The target was an SMI1/KNR4 family protein from Vibrio. Its site was made mostly of loops, with both acidic and hydrophobic side chains, and the binder was a nanobody.

Target sequence: MNKLLKLIAENQADTLPATEERITQAESDLGITFTDEYHSYLKNVGVLSFGFVETYGLGVPDTSFLNIVNALSEFRAINNFPLSMVPIADIGDGHYYMYDNRTQNIVVVSLPGIGIKIICSDLEAFLIDLTFN

Starting binder: EVQLQESGGGLVQAGGSLRLSCAASGRSIINYVMGWFRQAPGKEREFVAEIGGARGRTYYADSVKGRFTISRDNAKNTVYLQMNSLKPEDTAVYYCAAKRRLSDEYTYWGQGTQVTVSS

Every structure and outcome here was predicted by computation, and none was measured. Numbering runs sequentially along each chain, without an antibody scheme. Each variant was built on the incumbent, the best design up to that point.

## Variant 1

With Asn31His + Ala54His + Arg55Lys, the complex was predicted to form more readily than with the starting binder, and this variant became the incumbent.

In CDR1, His31 kept asparagine's hydrogen bond to the target's Gly51 backbone and added packing against Phe50 and Gly51. In CDR2, Ala54 had rested on target Phe52 and Glu54, bonding to the latter through its backbone; His54 hydrogen-bonded to Glu54 and lay against Phe65. Lys55 preserved the salt bridge to target Asp90. Elsewhere, binder Arg27 lost a hydrogen bond to target Gln12, and binder Arg57 let go of Glu54 and Phe65. Histidine's ability to both pack and hydrogen-bond may have outweighed those losses, though no swap was isolated.

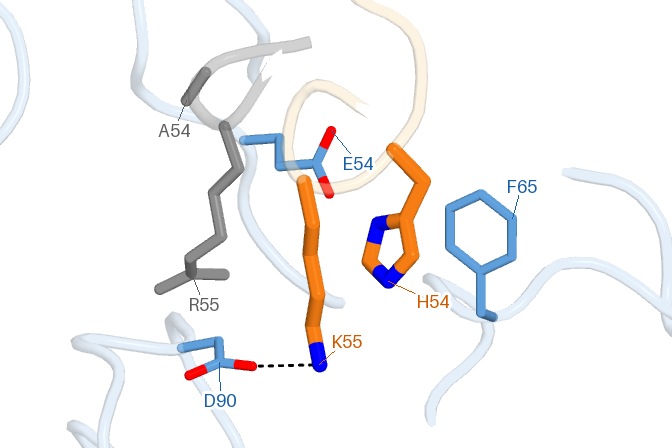
Ala54His + Arg55Lys near target Glu54, Phe65 and Asp90, with the old binder overlaid on the new pose (old side chains gray, new orange, target blue). Each close-up shows one of several predicted models, with close polar atoms joined by dashes; a bond that most other predictions lack is treated as absent in the text.

## Variant 2

Compared with the incumbent, Arg100Leu produced far looser predicted binding. In CDR3, Arg100 had lain against target Asp14, formed a salt bridge with it and hydrogen-bonded to the Gln12 backbone. Leucine's side chain can make neither polar interaction, which probably explains why the variant had no reliable placement on the target.

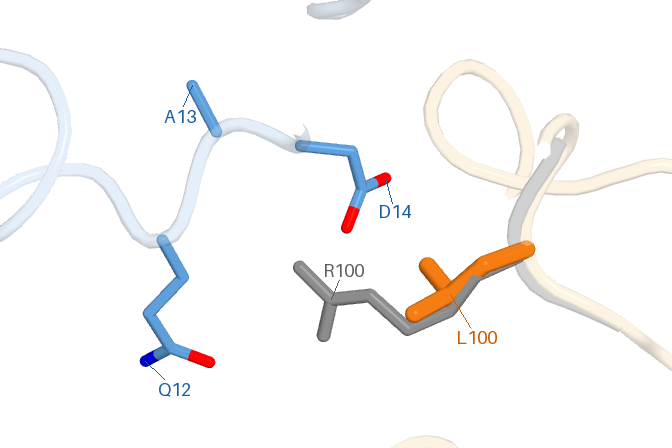
Arg100Leu overlaid on the earlier pose, beside target Gln12, Ala13 and Asp14.

## Variant 3

After Arg27Lys + Arg100Leu, the binder showed a large loss in computed affinity. The incumbent's Arg27, in CDR1, had hydrogen-bonded to the backbone of target Asn11 and Gln12. No dependable complex emerged, but Arg100Leu had caused that alone, so all that could be said of lysine was that it brought no rescue.

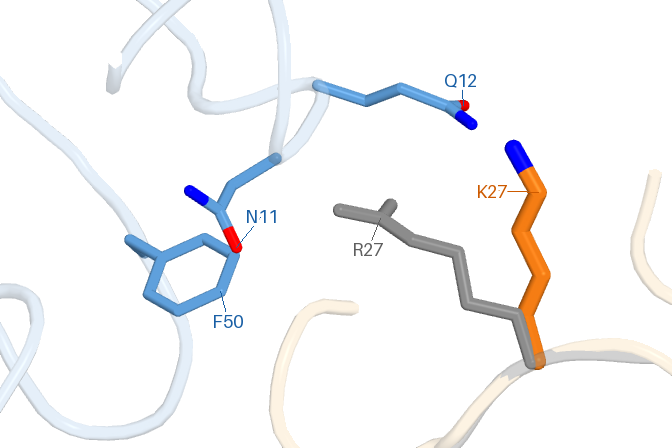
Arg27Lys on the earlier pose, near target Asn11, Gln12 and Phe50.

## Variant 4

Predicted binding strength for Ile30Tyr + Arg101Ser was far lower than for the incumbent. Binder Ile30 had nestled against target Gly51 and Phe52, while binder Arg101 hydrogen-bonded to the Gly51 backbone. Tyrosine may have been too bulky, or serine too short, but the modelled complex was too uncertain to tell.

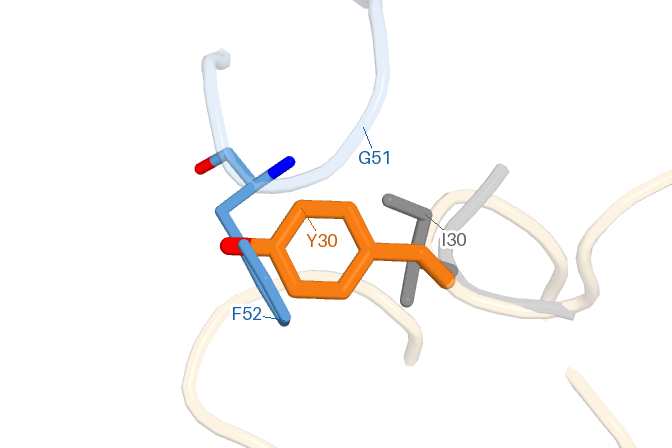
Ile30Tyr on the earlier pose, beside target Gly51 and Phe52.

## Variant 5

With His31Phe + Arg101Glu, the modelled complex seemed much more loosely bound. Both original residues had hydrogen-bonded to the target's Gly51 backbone, and neither new side chain can donate such a bond. Glutamate might also have been repelled by target Glu54, though there was no trustworthy pose in which to check.

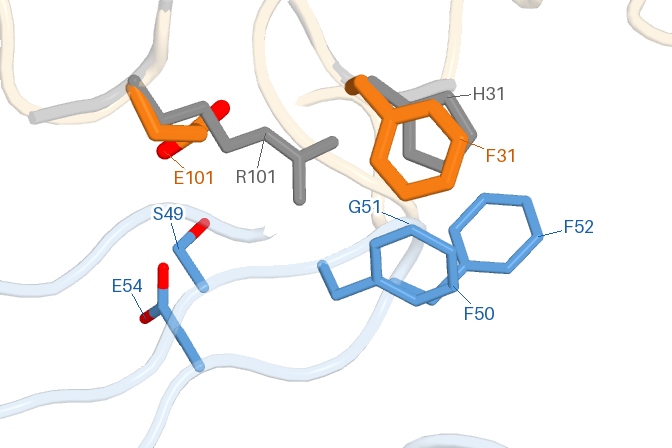
His31Phe + Arg101Glu on the earlier pose, around target Phe50, Gly51 and Glu54.

## Variant 6

Once the binder carried Leu102Tyr, its complex was expected to form far less readily. Leu102 in CDR3 had sat against target Asp14, Thr15, Leu16, Val47 and Ser49. The variant found no convincing position, suggesting that this patch could not accommodate either the larger ring or its polar hydroxyl.

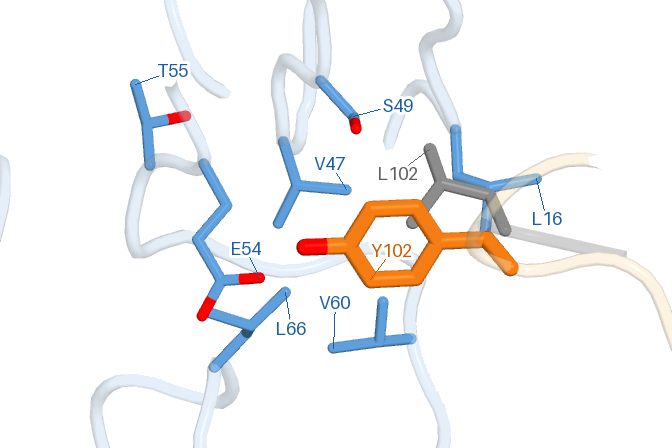
Leu102Tyr on the earlier pose, among target Leu16, Val47, Ser49, Val60 and Leu66.

## Variant 7

Relative to the incumbent, His54Val + Arg100Gly + Leu102Ile gave much looser computed binding. Valine removed the side chain that bonded to target Glu54, glycine removed the charge facing Asp14, and isoleucine changed the branching beside Val47. The binder could not be placed with confidence; losing Arg100 may have been enough.

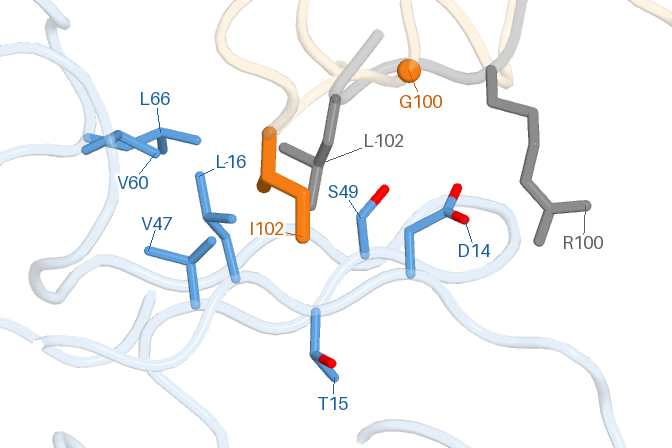
Leu102Ile + Arg100Gly with target Asp14, Leu16, Val47 and Ser49.

## Variant 8

Following Lys55Ser + Arg100Asp, predicted affinity fell steeply. The swaps took away the salt-bridge partners of target Asp90 and Asp14, and would have put a negative charge opposite the latter. That mismatch plausibly left the binder without a settled pose, although serine's share was unknown.

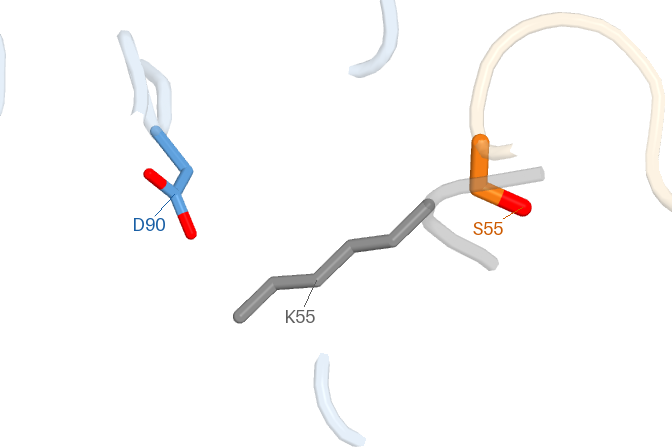
Lys55Ser on the earlier pose, opposite target Asp90.

## Variant 9

Computed binding strength for Ile30Met + Arg100Tyr + Leu102Ile lay far below the incumbent's. Positions 30 and 102 stayed hydrophobic, but neutral tyrosine could not reproduce arginine's salt bridge to target Asp14. That was the likeliest cause, and the lack of a credible complex left the two milder swaps unjudged.

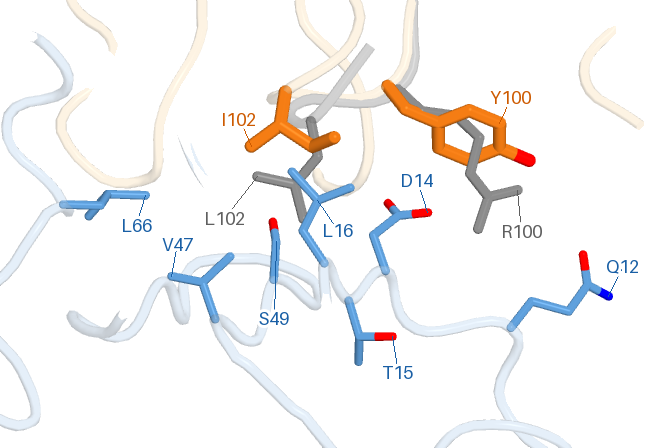
Leu102Ile + Arg100Tyr on the earlier pose, near target Gln12, Asp14, Leu16 and Val47.

## Variant 10

With Gly56Ser + Arg101Lys, the predicted complex seemed more tightly bound, and both swaps were carried forward. Position 56 in CDR2 made no persistent contact with the target as either glycine or serine. Lys101 kept arginine's positive charge and its hydrogen bond to the target's Gly51 backbone. Binder Arg27 gained packing against target Gln12, but the contacts did not clearly explain the improvement.

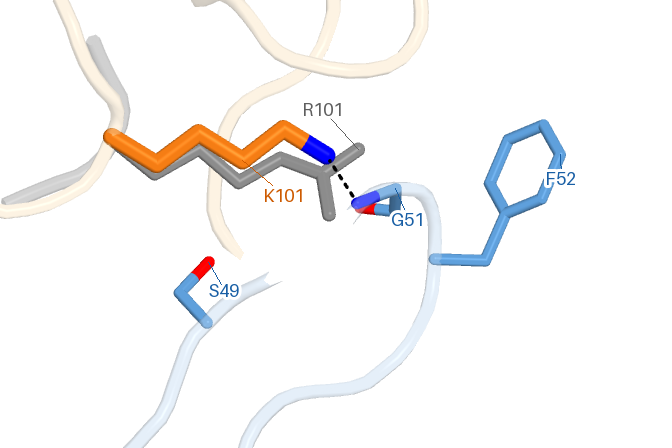
Arg101Lys beside target Ser49, Gly51 and Phe52.

## Variant 11

A binder bearing His54Phe + Arg100Lys + Lys101Met was predicted to form its complex much less readily than the new incumbent. Phenylalanine and methionine lacked the donors for the hydrogen bonds to target Glu54 and Gly51. Lys100 kept the charge, but perhaps could not span target Asp14 and Gln12 as arginine's broad tip had. The pose was unreliable and the causes inseparable.

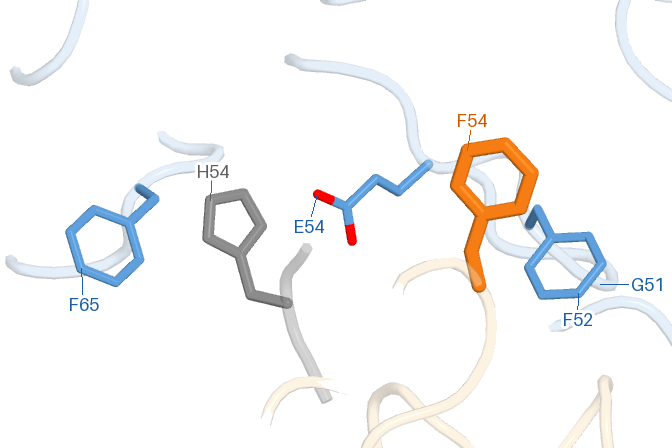
His54Phe on the earlier pose, near target Phe52, Glu54 and Phe65.

## Variant 12

Set against the incumbent, Ile30Met + His31Leu + Arg100Tyr produced far looser modelled binding. It altered both CDR1 residues lying along target Phe50 to Phe52 and again removed the partner of target Asp14. As with every other replacement of Arg100, no well-defined complex resulted, so the CDR1 swaps could not be blamed individually.

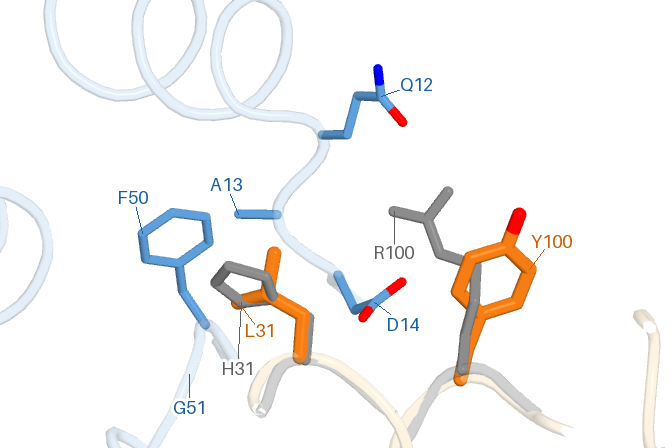
Arg100Tyr + His31Leu on the earlier pose, with target Gln12, Asp14, Phe50 and Gly51.

## Variant 13

After Arg27Ser, the binder showed a large drop in expected affinity. Arg27 had leaned on target Gln12 and hydrogen-bonded to the backbone of Asn11 and Gln12, whereas Ser27 held no lasting contact. Serine was presumably too short to reach, so being polar was not enough.

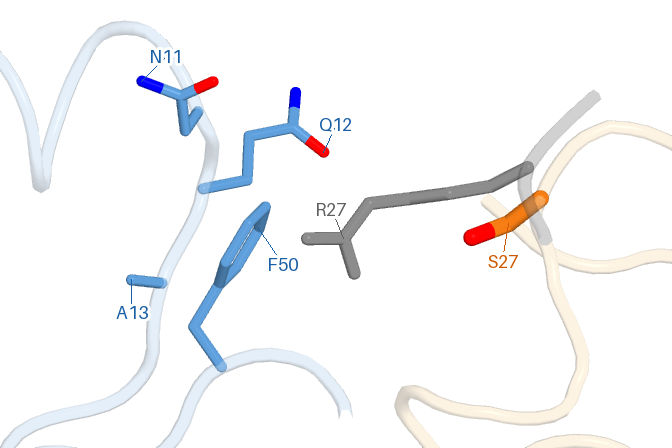
Arg27Ser near target Asn11, Gln12, Ala13 and Phe50.

## Variant 14

Predicted binding strength for His54Ala + Lys55Arg + Lys101Arg, which restored three starting residues, was lower than for the incumbent.

Ala54 returned to target Phe52 and Glu54, giving up histidine's side-chain hydrogen bond and its contact with Phe65. Arg55 kept the salt bridge to target Asp90 and also bonded to its backbone. Arg101 added hydrogen bonds to target Ser49 and the Val53 backbone, plus a salt bridge to Glu54, while binder Arg57 regained Glu54 and Phe65. These richer contacts did not explain the decline. Polar groups must shed water to pair up, so extra bonds need not bring a net benefit.

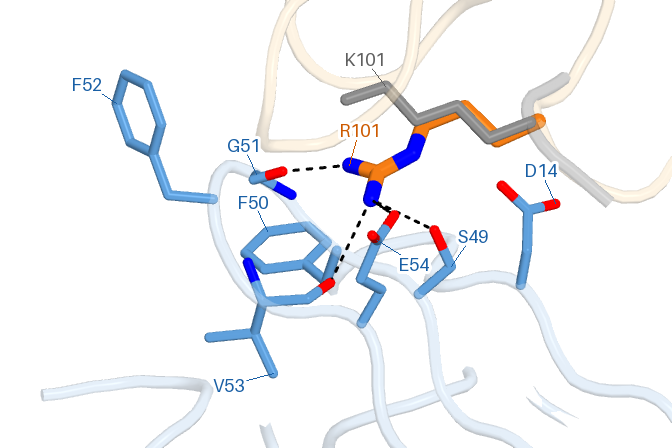
Lys101Arg among target Ser49, Gly51, Val53 and Glu54.

## Variant 15

With Leu102Phe, the computed complex seemed more tightly bound, and the variant became the incumbent. Phe102 retained target Asp14, Thr15, Val47 and Ser49, left Leu16, and reached Leu48, Val60 and Leu66. Next door, binder Lys101 settled against target Asp14 and Ser49.

The ring probably filled this largely hydrophobic patch more completely. That made the hydroxyl, which is costly to bury unpaired, a likelier reason than size for the Leu102Tyr result, although tyrosine had been tried on an earlier incumbent.

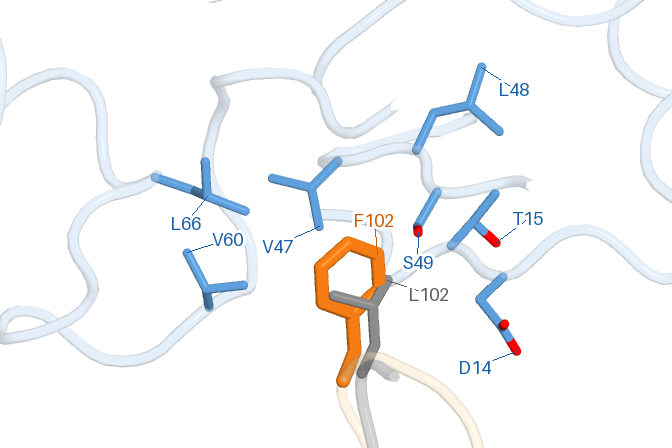
Leu102Phe among target Val47, Leu48, Ser49, Val60 and Leu66.

## Variant 16

When the binder underwent Lys55Tyr + Phe102Met, its complex was predicted to form far less readily. Tyr55 touched target Asp90 and hydrogen-bonded to it, to Tyr56 and, through its own backbone, to Glu54, but the salt bridge was gone. Met102 reached only target Asp14, Leu16 and Val47, and binder Lys101 lost its new packing. The missing charge, the poorer filling or both could have been responsible.

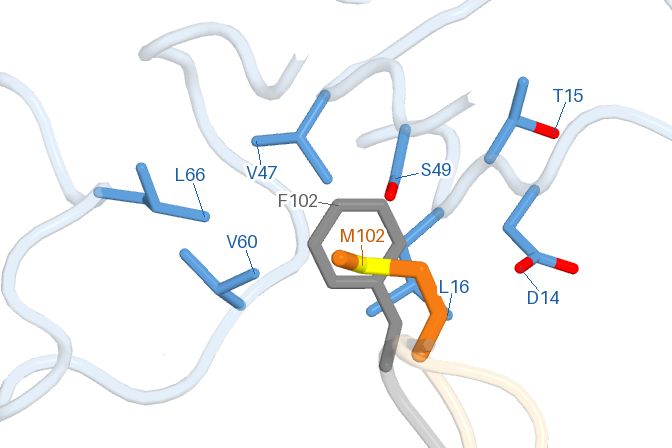
Phe102Met with target Asp14, Leu16, Val47, Val60 and Leu66.

## The resulting design

The overall best was variant 15, carrying Asn31His + Ala54His + Arg55Lys + Gly56Ser + Arg101Lys + Leu102Phe. It was predicted to bind far better than the start, with a confidently modelled interface.

Final binder: EVQLQESGGGLVQAGGSLRLSCAASGRSIIHYVMGWFRQAPGKEREFVAEIGGHKSRTYYADSVKGRFTISRDNAKNTVYLQMNSLKPEDTAVYYCAAKRKFSDEYTYWGQGTQVTVSS

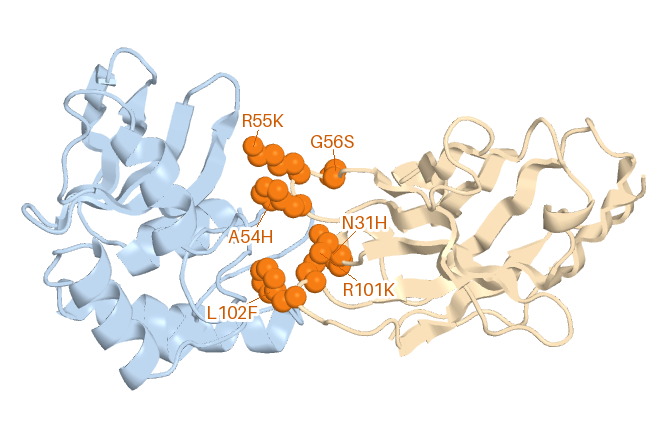
The whole final complex, with the target pale blue, the binder pale orange and side chains that differ from the start as orange spheres.

## What this target wants

The clearest preferences came from single swaps. The predictions favored arginine at binder position 100, spanning target Asp14 and the Gln12 backbone; arginine at 27, long enough to reach the backbone of target Asn11 and Gln12; and phenylalanine at 102, against target Val47, Leu48, Val60 and Leu66.

On the weaker evidence of combined swaps, they favored histidines at 31 and 54, which both packed and hydrogen-bonded; lysine at 55, opposite target Asp90; and lysine at 101, by the target's Gly51 backbone. Binder Ile30 supplied hydrophobic contact with target Phe52 but was never changed alone, and binder Ser56 had no evident interface role.

The predictions argued against replacing Arg100, cutting Arg27 down to serine or putting tyrosine at 102. More tentatively, they disfavored acidic residues at 100 and 101 and loss of the charge at 55. Additional polar contacts did not by themselves signal better predicted binding.